# Designing a minibinder for a Planctomycetales phosphatase family protein

The target was a low molecular weight phosphatase family protein from a Planctomycetales bacterium. The sequence used may represent one domain of it.

Target sequence: MPDCGPPTLLFLCTGNYYRSRFAEYLFNDRAPARGLTWRALSRALRISPRNIGPLSVHAREELQRLGIEIEDPPRPPIPAREQDFSSSARIIAMKEAEHRAMIEAEFPDWVERVQYWHIDDLDCAEPHEALPRLQRHVDALLEQLAGETAN

The site consisted mostly of two proline-rich loops of the target, R46 to P54 and D72 to R81, together with L41 and R43 in strands and E106 in a helix. It offered nonpolar surfaces and backbone groups, interspersed with charged side chains.

The binder was a minibinder of 91 residues.

Starting sequence: MKIVKIEAKIVDYDGFEYFHFRVKTEEGKIFDVWAFYYEDENGEEKQLAIVRDFENHEVLVFRAGDIDVNLPPEERLKKHEELVREVFESF

The predicted pose of the binder on its target:
């Protein structure tokens, strides 16, 4: 079966408010310069009514520092659906300790097909520590994908 | 809060239907409100509103359960707008 359209990368975190949103914006901003046609999406495993606004101020501030454009207003969090998993060439969850159990509960067929990172939320790490670590993961992924498509 | 203008529309983010309201107050503040429906892991339909720039850092709790999900989208948009107006004017 021929590939139809650009490959999709799915980032998951709990609320689709902070970590997965930062990853999505960063990936999509950096991919074209490396000649990549990959598009990142991000989704929530559990939308939280406690989050203020559509996008974390911490993610917004760091993206602005990096010179990455954010629409006004940014979109709100989007809940994950089965289709998001099945249509994605790669699926990455921000923190295995949090997200494996959530995926096992709601999307059990996918729990072993997700790549798990270990990026702490605000409860365990400050943004000035977590976001640079997350950026390094995204940059490494971009380099990996660019190497795969260099032919 | 006294509302000068509400701009209401139906928006689609990757197949998810949201009702979006941009609320402008007499003081010149602008708020964005999204109301949407989703089904939780227990099969229960939830309605949630997300509000940008709410000063006390709380998500507004809407009484959205009385809106029949089988109504046409434009009718549901109008009913949600009435709730948004009621909530903002009560503050």
């Amino acid at each position: 079966m021929p590939d139809c359209g650009p490959p999709t990368l799915l980032f998951l975190c709990t609320g689709n408010y902070y970590r997965s949103r930062f990853a999505e914006y960063l990936f999509n901003d950096r991919a074209p310069a490396r000649g990549l046609t990959w598009r990142a999406l991000s989704r929530a495993l559990r939308i939280s009514p406690r989050n203020i606004g559509p996008l974390s101020v911490h993610a917004r501030e760091e993206l602005q520092r990096l010179g990455i454009e954010i629409e006004d207003p940014p979109r709100p969090p989007i809940p994950a659906r089965e289709q998001d998993f099945s249509s994605s060439a790669r699926i990455i969850a921000m923190k295995e300790a949090e997200h494996r159990a959530m995926i096992e509960a709601e999307f059990p067929d996918w729990v072993e097909r997700v790549q798990y990172w270990h990026i702490d939320d605000l409860d365990c790490a400050e943004p000035h520590e977590a976001l640079p670590r997350l950026q390094r993961h995204v940059d490494a992924l971009l380099e990996q994908l660019a190497g795969e498509t260099a032919n | 809060m006294k509302i000068v203008k509400i701009e209401a529309k139906i928006v689609d983010y990757d197949g998810f239907e949201y009702f979006h309201f941009r609320v402008k107050t007499e003081e010149g503040k602008i708020f964005d409100v999204w109301a949407f429906y989703y089904e939780d892991e227990n099969g229960e339909e939830k309605q949630l509103a997300i509000v940008r720039d709410f000063e006390n850092h709380e998500v507004l709790v809407f009484r959205a359960g009385d809106i029949d999900v089988n109504l046409p989208p434009e009718e549901r948009l109008k009913k949600h707008e009435e709730l948004v107006r009621e909530v903002f004017e009560s503050f």

At the start, the binder's Y13, F16, Y18, D32, W34 and F36 lay against the target's loops, while its D14 formed a salt bridge with target R43. Each mutant was compared with the parent sequence, meaning the best design up to that point. All structures here were modeled, and the effects on binding are estimates that have not been tested by experiment.

## 1. Position 38

Changing Y to F at position 38 was predicted to leave binding about the same. Binder Y38, in strand 3, had only grazed target I47 and P79, and F38 kept no steady contact. The hydroxyl therefore seemed to contribute little here. The parent sequence was retained.

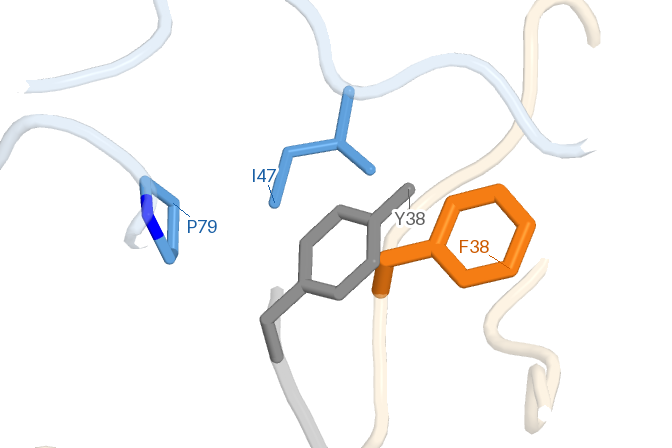
Y to F at binder position 38 beside target I47 and P79, with the old side chain in gray, the new one in orange and target residues in blue. In every panel, a dashed line is a polar contact in that particular model; the discussion ignores those that don't recur across predictions.

## 2. Position 52

R to F at position 52 was predicted to impair binding. In this binder loop, R52 had just brushed target G53. The new ring packed on target G53 and P54, but the pose shifted, and binder F62 came against target P49. The bulky ring may have fitted only by displacing the binder. The mutation was dropped.

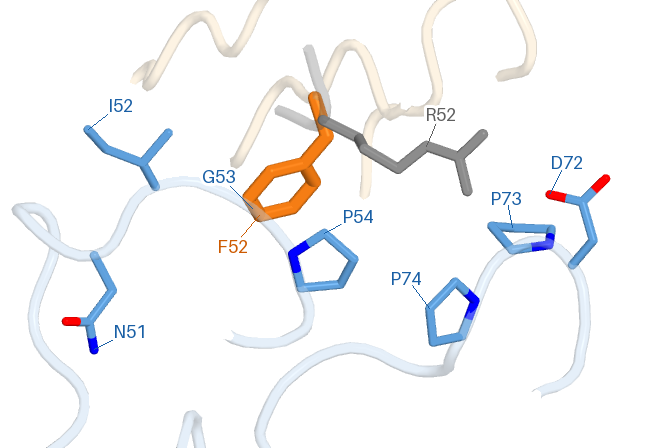
R to F at binder position 52, with target N51 to P54 and D72 to P74.

## 3. Position 80

With H changed to Y at position 80, the mutant was predicted to bind better. Neither side chain at this position in helix 2 made steady contact with the target. Elsewhere, binder G15 gained a backbone hydrogen bond to target R81, and binder E41 a salt bridge with target R46. The effect was presumably indirect, perhaps through the binder's own packing. This mutant became the parent sequence.

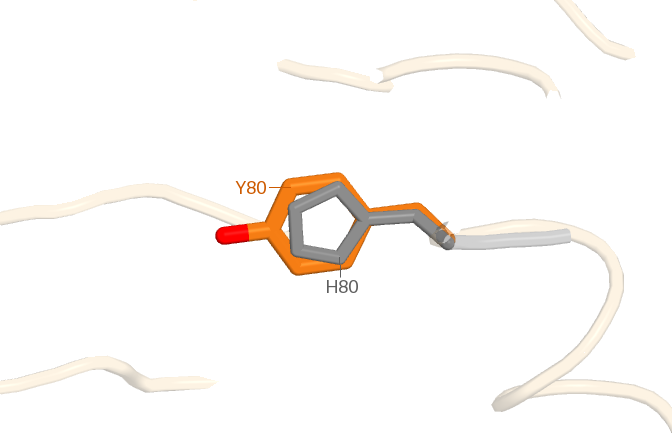
H to Y at binder position 80, with no target residue close enough to draw.

## 4. Positions 34, 52, 56 and 58

This mutant combined W to V at position 34, R to K at 52, N to Q at 56 and E to Q at 58. It was predicted to impair binding severely and could not be placed on the target with confidence.

In the parent sequence, W34 of strand 3 spanned target P54, P73 and P76, while binder R52 now lay on target P54 and P73 and paired with D72. Binder N56 and E58 only skimmed target I52. Aromatic faces stack well on prolines, so losing the large W ring was a plausible cause, though it was not tested alone. The set was discarded.

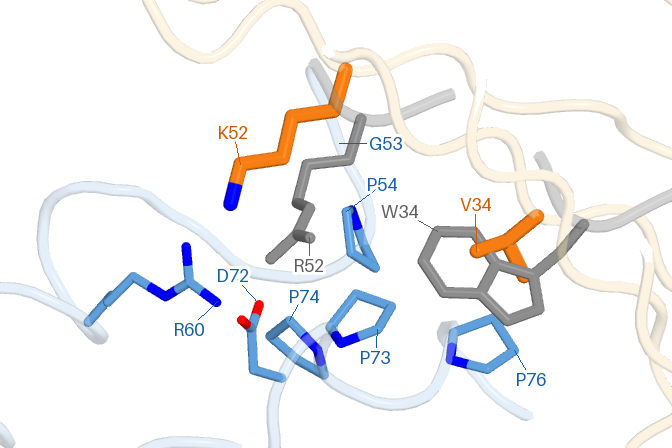
R to K at binder position 52 and W to V at 34, with target residues including P54, D72, P73 and P76.

## 5. Positions 13, 48, 51 and 56

Together, Y to F at position 13, L to Y at 48, V to F at 51 and N to D at 56 were predicted to impair binding greatly. In strand 1, F13 kept the contacts Y13 had with target R75 and I78 but lost P76. In strand 4, Y48 lost the packing of L48 on target P49. Binder F51 lacked the backbone hydrogen bond between V51 and target G53, and D56 remained marginal.

Binder R52 also came near the like charge of target R60. With losses along both target loops, no one mutation could be blamed, and none was kept.

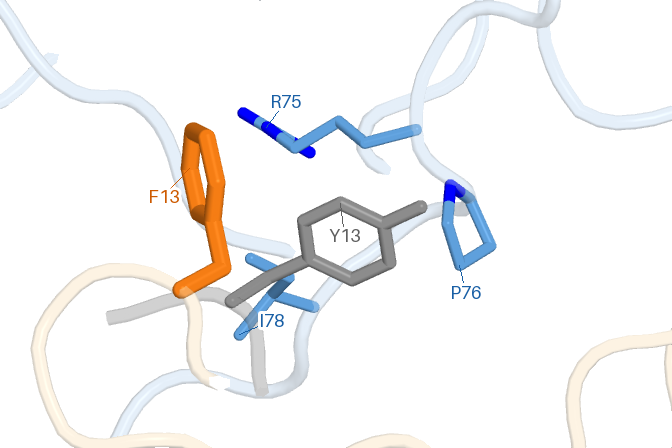
Y to F at binder position 13, with target R75, P76 and I78.

## 6. Positions 13, 47, 52 and 59

Y to E at position 13, Q to S at 47, R to Y at 52 and V to A at 59 gave a mutant predicted to bind less well. Binder E13 lost target P76, and binder position 47 had no steady contact either way. Y52 lay on target G53 and P54, giving up P73 and the salt bridge with D72, which binder R22 took over. In helix 1, the smaller A59 kept target I52 but lost N51.

Binder Y18 also lost its hydrogen bond to the backbone of target P77. These scattered losses may have added up, and the parent sequence stood.

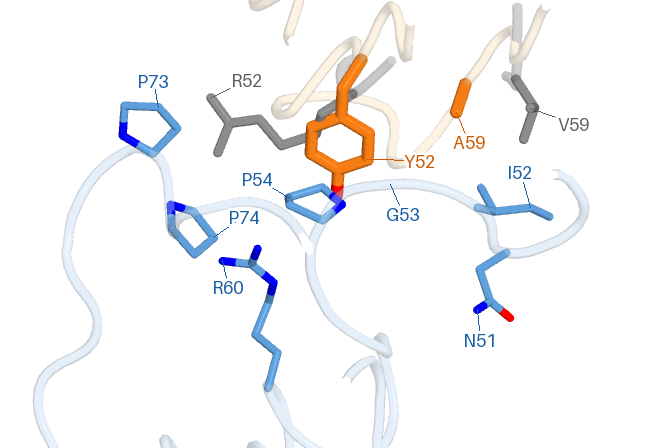
R to Y at binder position 52 and V to A at 59, with target residues including N51, I52, G53 and P54.

## 7. Positions 37, 52, 65 and 77

Y to I at position 37, R to S at 52, G to P at 65 and L to K at 77 were together predicted to improve binding. Of these binder positions, only 52 steadily touched the target. S52 stayed on target P54 but gave up P73 and D72. Binder R22 formed a salt bridge with target D72 instead, although binder D32 also came near that like charge.

A small residue may have suited the loop, or the other mutations may have helped the fold; their effects were not separated. All four were carried into the new parent sequence.

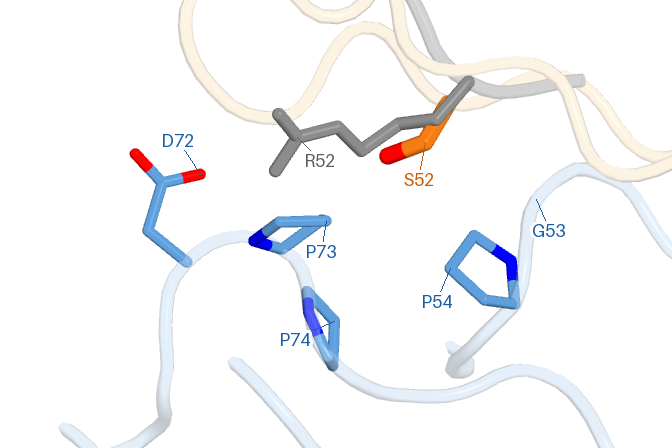
R to S at binder position 52, with target G53, P54 and D72 to P74.

## 8. Position 36

F to L at position 36 was predicted to impair binding sharply. Binder F36, in strand 3, had only a light contact with target I47, and L36 grazed target I47, P77 and P79. The larger changes occurred nearby, where binder Y13 left target P76, D14 lost its backbone hydrogen bond to target R81, and Y18 lost its bond to target P77. The F ring probably helped position these neighbors, and it was retained.

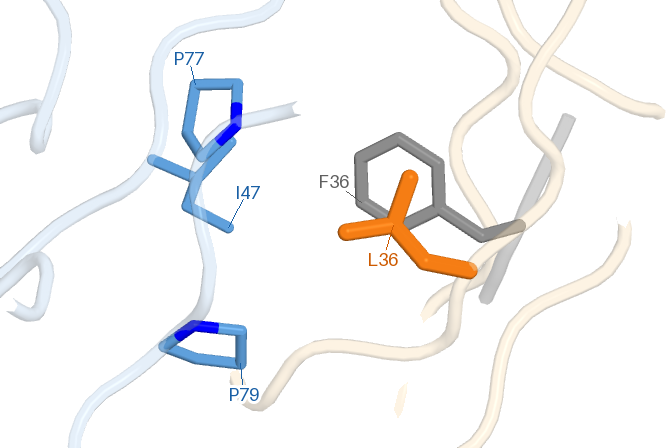
F to L at binder position 36, with target I47, P77 and P79.

## 9. Position 51

The mutation of V to F at position 51 was predicted to impair binding. Binder V51 had made a backbone-to-backbone hydrogen bond with target G53, whereas F51 had no steady contact. Binder Y13 and Y18 lost their respective holds on target P76 and P77 and made new contacts with target R75. Since F has the same backbone groups as V, its bulk probably moved the binder loop out of register. V51 stayed.

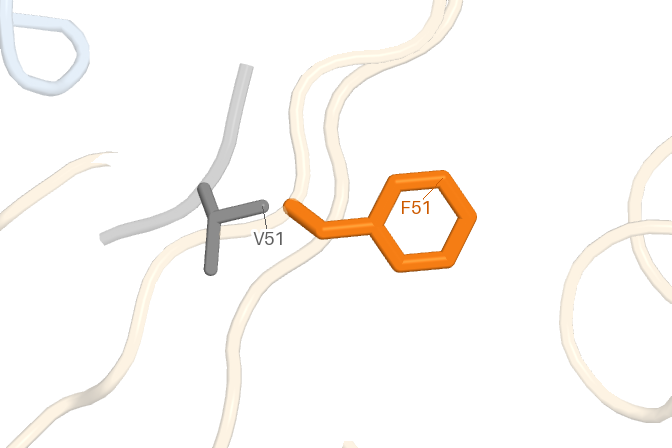
V to F at binder position 51, with no target residue near enough to show.

## 10. Positions 15, 36, 41 and 48

For G to K at position 15, F to Y at 36, E to A at 41 and L to F at 48, the prediction was much poorer binding. Binder K15 gained a backbone hydrogen bond to target R81, and Y36 packed on target I47 and bonded to the backbone of P77. However, binder Y18 lost its own bond to that residue, and Y13 left target P76.

Binder A41 touched target E106 but could not keep the salt bridge with R46, while F48 moved from target P49 to I47. The new contacts apparently did not make up for the old ones, and the mutant was set aside.

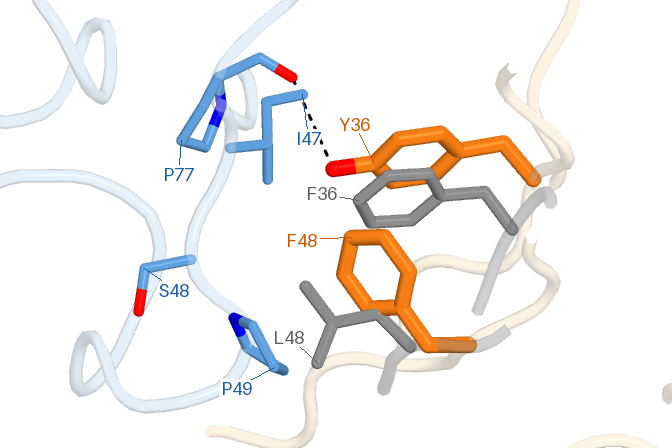
L to F at binder position 48 and F to Y at 36, with target I47, S48, P49 and P77.

## 11. Positions 38, 48, 50 and 52

Y to D at position 38, L to I at 48, I to T at 50 and S to R at 52 were predicted to impair binding heavily, and no reliable pose emerged. In the parent sequence, binder Y38 covered target I47, L48 covered P49, I50 covered G53 and P54, and S52 touched P54. Introducing charged and polar groups along this largely nonpolar stretch may have spoiled the fit, though the individual effects were unknown. None was adopted.

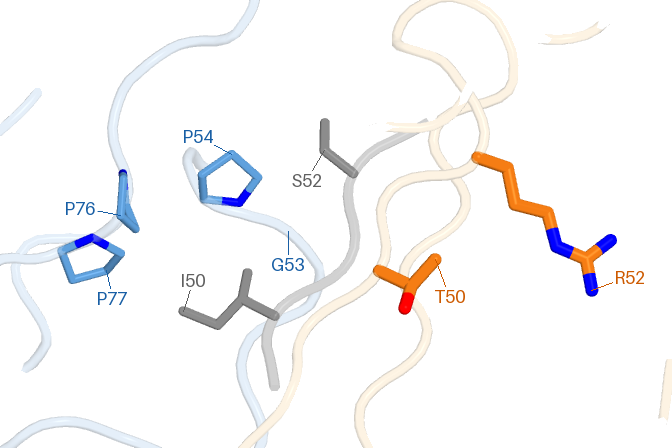
S to R at binder position 52 and I to T at 50, with the mutant laid onto the parent's pose beside target G53, P54, P76 and P77.

## 12. Position 18

On its own, Y to E at position 18 was predicted to impair binding drastically, leaving the binder's placement uncertain. Binder Y18, in strand 2, had packed on target P76 and hydrogen-bonded to the backbone of P77. E has no ring to lay on a proline and, when charged, cannot donate a side-chain hydrogen bond to a backbone carbonyl. Both roles were probably lost at once, and Y18 was kept.

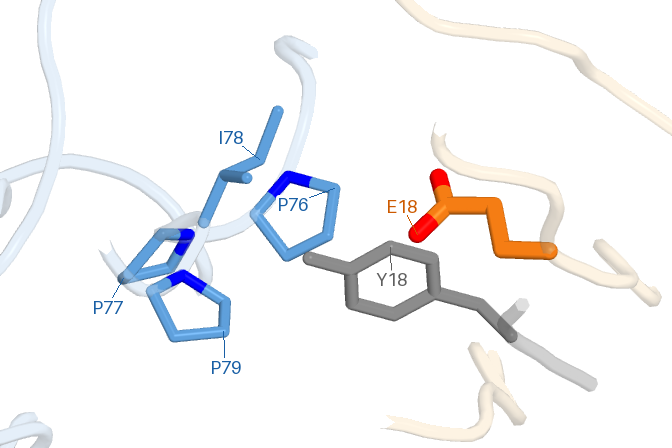
Y to E at binder position 18, with target P76, P77, I78 and P79.

## 13. Positions 14, 38, 54 and 57

A mutant with D to V at position 14, Y to L at 38, F to D at 54 and H to F at 57 was predicted to bind far less well and had no trustworthy pose. Binder D14, in a loop, had paired with target R43 and made a backbone hydrogen bond to R81. Binder Y38 had rested on target I47 and F54 on target R60, while H57 had no steady contact. V cannot form the salt bridge, but the lost aromatic rings could also have mattered. The parent sequence was unchanged.

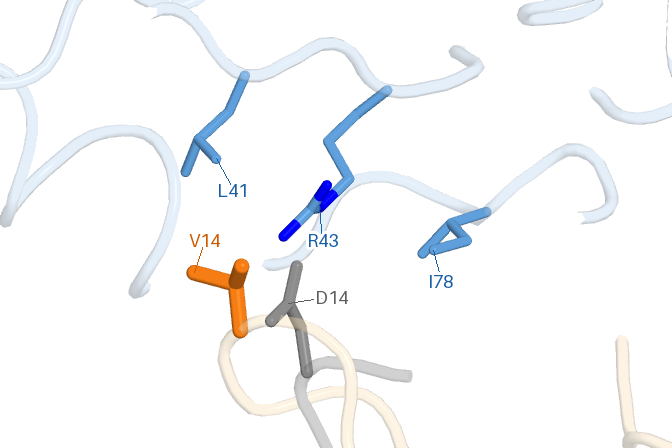
D to V at binder position 14, with target L41, R43 and I78.

## 14. Positions 22, 48, 50 and 52

R to N at position 22, L to F at 48, I to F at 50 and S to T at 52 brought a large predicted loss of binding. Neutral N22, in binder strand 2, lost the salt bridge with target D72. Binder F48 kept target P49 and added I47, and T52 stayed on target P54, but F50 lost the packing of I50 on target G53 and P54.

Binder Y13 and Y18 again lost target P76 and P77, respectively. Two new rings may have crowded strand 4, although the lost charge pair was another candidate. The set was not kept.

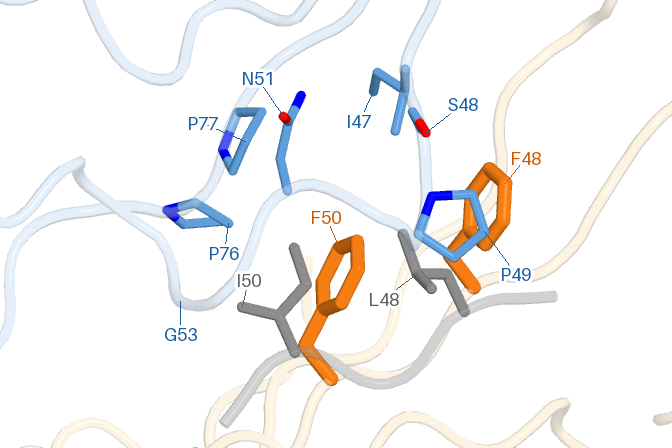
I to F at binder position 50 and L to F at 48, with target residues including I47, P49, G53 and P77.

## 15. Position 51

Replacing V with I at position 51 was predicted to impair binding. Like F before it, I51 lost the backbone hydrogen bond to target G53, and new packing of binder F54 on target L55 and binder H57 on target V57 did not compensate. Even one extra carbon seemed enough to disturb this binder loop, so V51 remained.

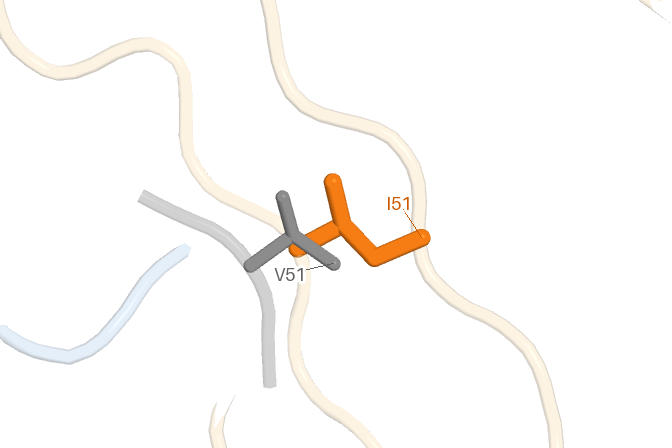
V to I at binder position 51, with no target residue within drawing range.

## 16. Position 52

When S was changed to E at position 52, binding was predicted to weaken. Binder E52 kept the contact with target P54 and added a salt bridge with R60, while binder E39 came near the like charge of target E106. That repulsion, or the cost of stripping water from E52, may have offset the new pair, but the contacts did not settle the cause. S52 was retained.

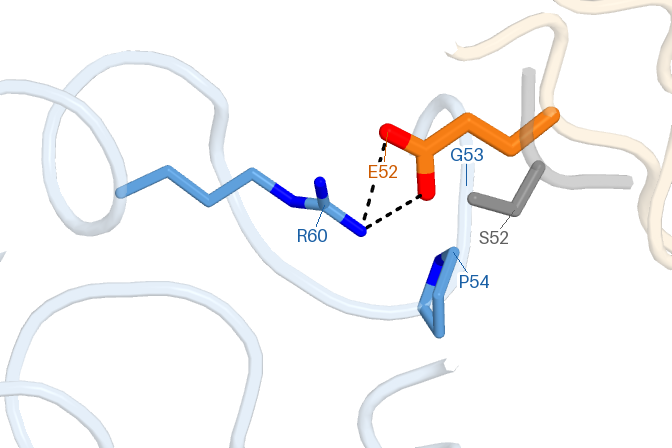
S to E at binder position 52, with target G53, P54 and R60.

## 17. Positions 32, 41, 51 and 54

D to N at position 32, E to L at 41, V to I at 51 and F to L at 54 were predicted to impair binding markedly. Binder N32 stayed on target P73 and removed the like-charge pairing with D72. L41 packed on target R46 and E106 but had no salt bridge. Binder I51 again lost target G53, and L54 lost target R60.

The contacts of binder Y13 with target P76 and Y18 with P77 also went. I51 had been unfavorable alone and probably contributed, so any benefit from N32 could not be judged. The mutant was dropped.

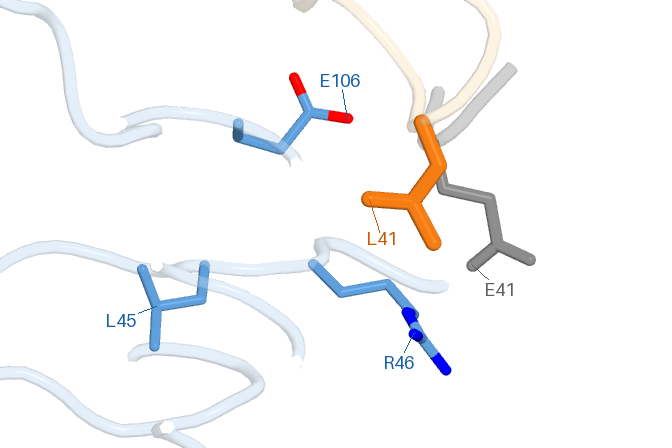
E to L at binder position 41, with target L45, R46 and E106.

## 18. Position 56

N to I at position 56 was predicted to improve binding greatly. Neither side chain made steady target contact, but the surrounding part of helix 1 engaged differently. Binder F54 packed on target I52, and binder H57 gained hydrogen bonds to the backbone of target P49 and N51. Binder S52 left target P54, and V59 left target I52.

The nonpolar I may have settled this segment so that its neighbors met the target loop better. The mutant became the parent sequence.

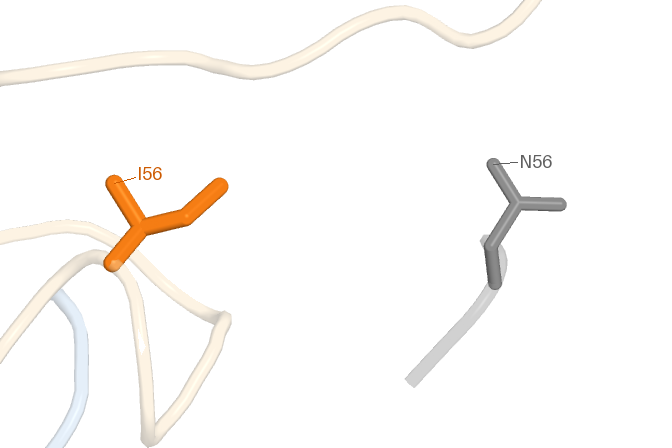
N to I at binder position 56, with the old binder laid onto the new pose and no target residue close enough to draw.

## The final design

The best design overall carried Y to I at position 37, R to S at 52, N to I at 56, G to P at 65, L to K at 77 and H to Y at 80. It was predicted to bind far better than the start, with a confidently modeled interface, although none of these six residues steadily touched the target in the final model.

Final sequence: MKIVKIEAKIVDYDGFEYFHFRVKTEEGKIFDVWAFIYEDENGEEKQLAIVSDFEIHEVLVFRAPDIDVNLPPEERKKKYEELVREVFESF

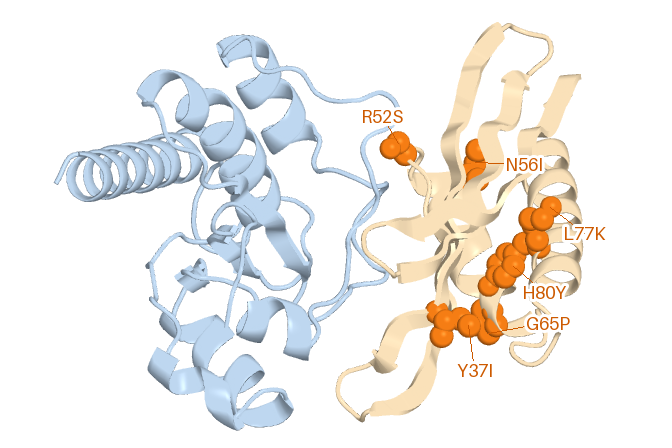
The final complex, with the target in pale blue, the binder in pale orange and side chains that differ from the start as orange spheres.

## What the target wanted from a binder

The predictions favored aromatic side chains along the target's P73 to P79 stretch, supplied by binder Y13, F16, Y18 and W34. Single mutations gave the clearest support to Y18, with its ring and hydroxyl, and to nearby F36. Along the target's I47 to G53 stretch, the favored design placed nonpolar L48, I50, F54 and V61, with F36 and Y38 on target I47. Binder V51 and H57 bonded to this loop's backbone.

Complementary charges completed the interface, pairing binder D14 with target R43, R22 with target D72, and E41 with target R46, though none was tested alone. Away from direct contact, the models preferred I at binder position 56 and Y at 80.

The predictions argued against E at binder position 18, L at 36, the larger I or F at 51, and F or E at 52, where small S sufficed. They also disfavored new contacts that came at the cost of the existing fit around target G53, P76 and P77.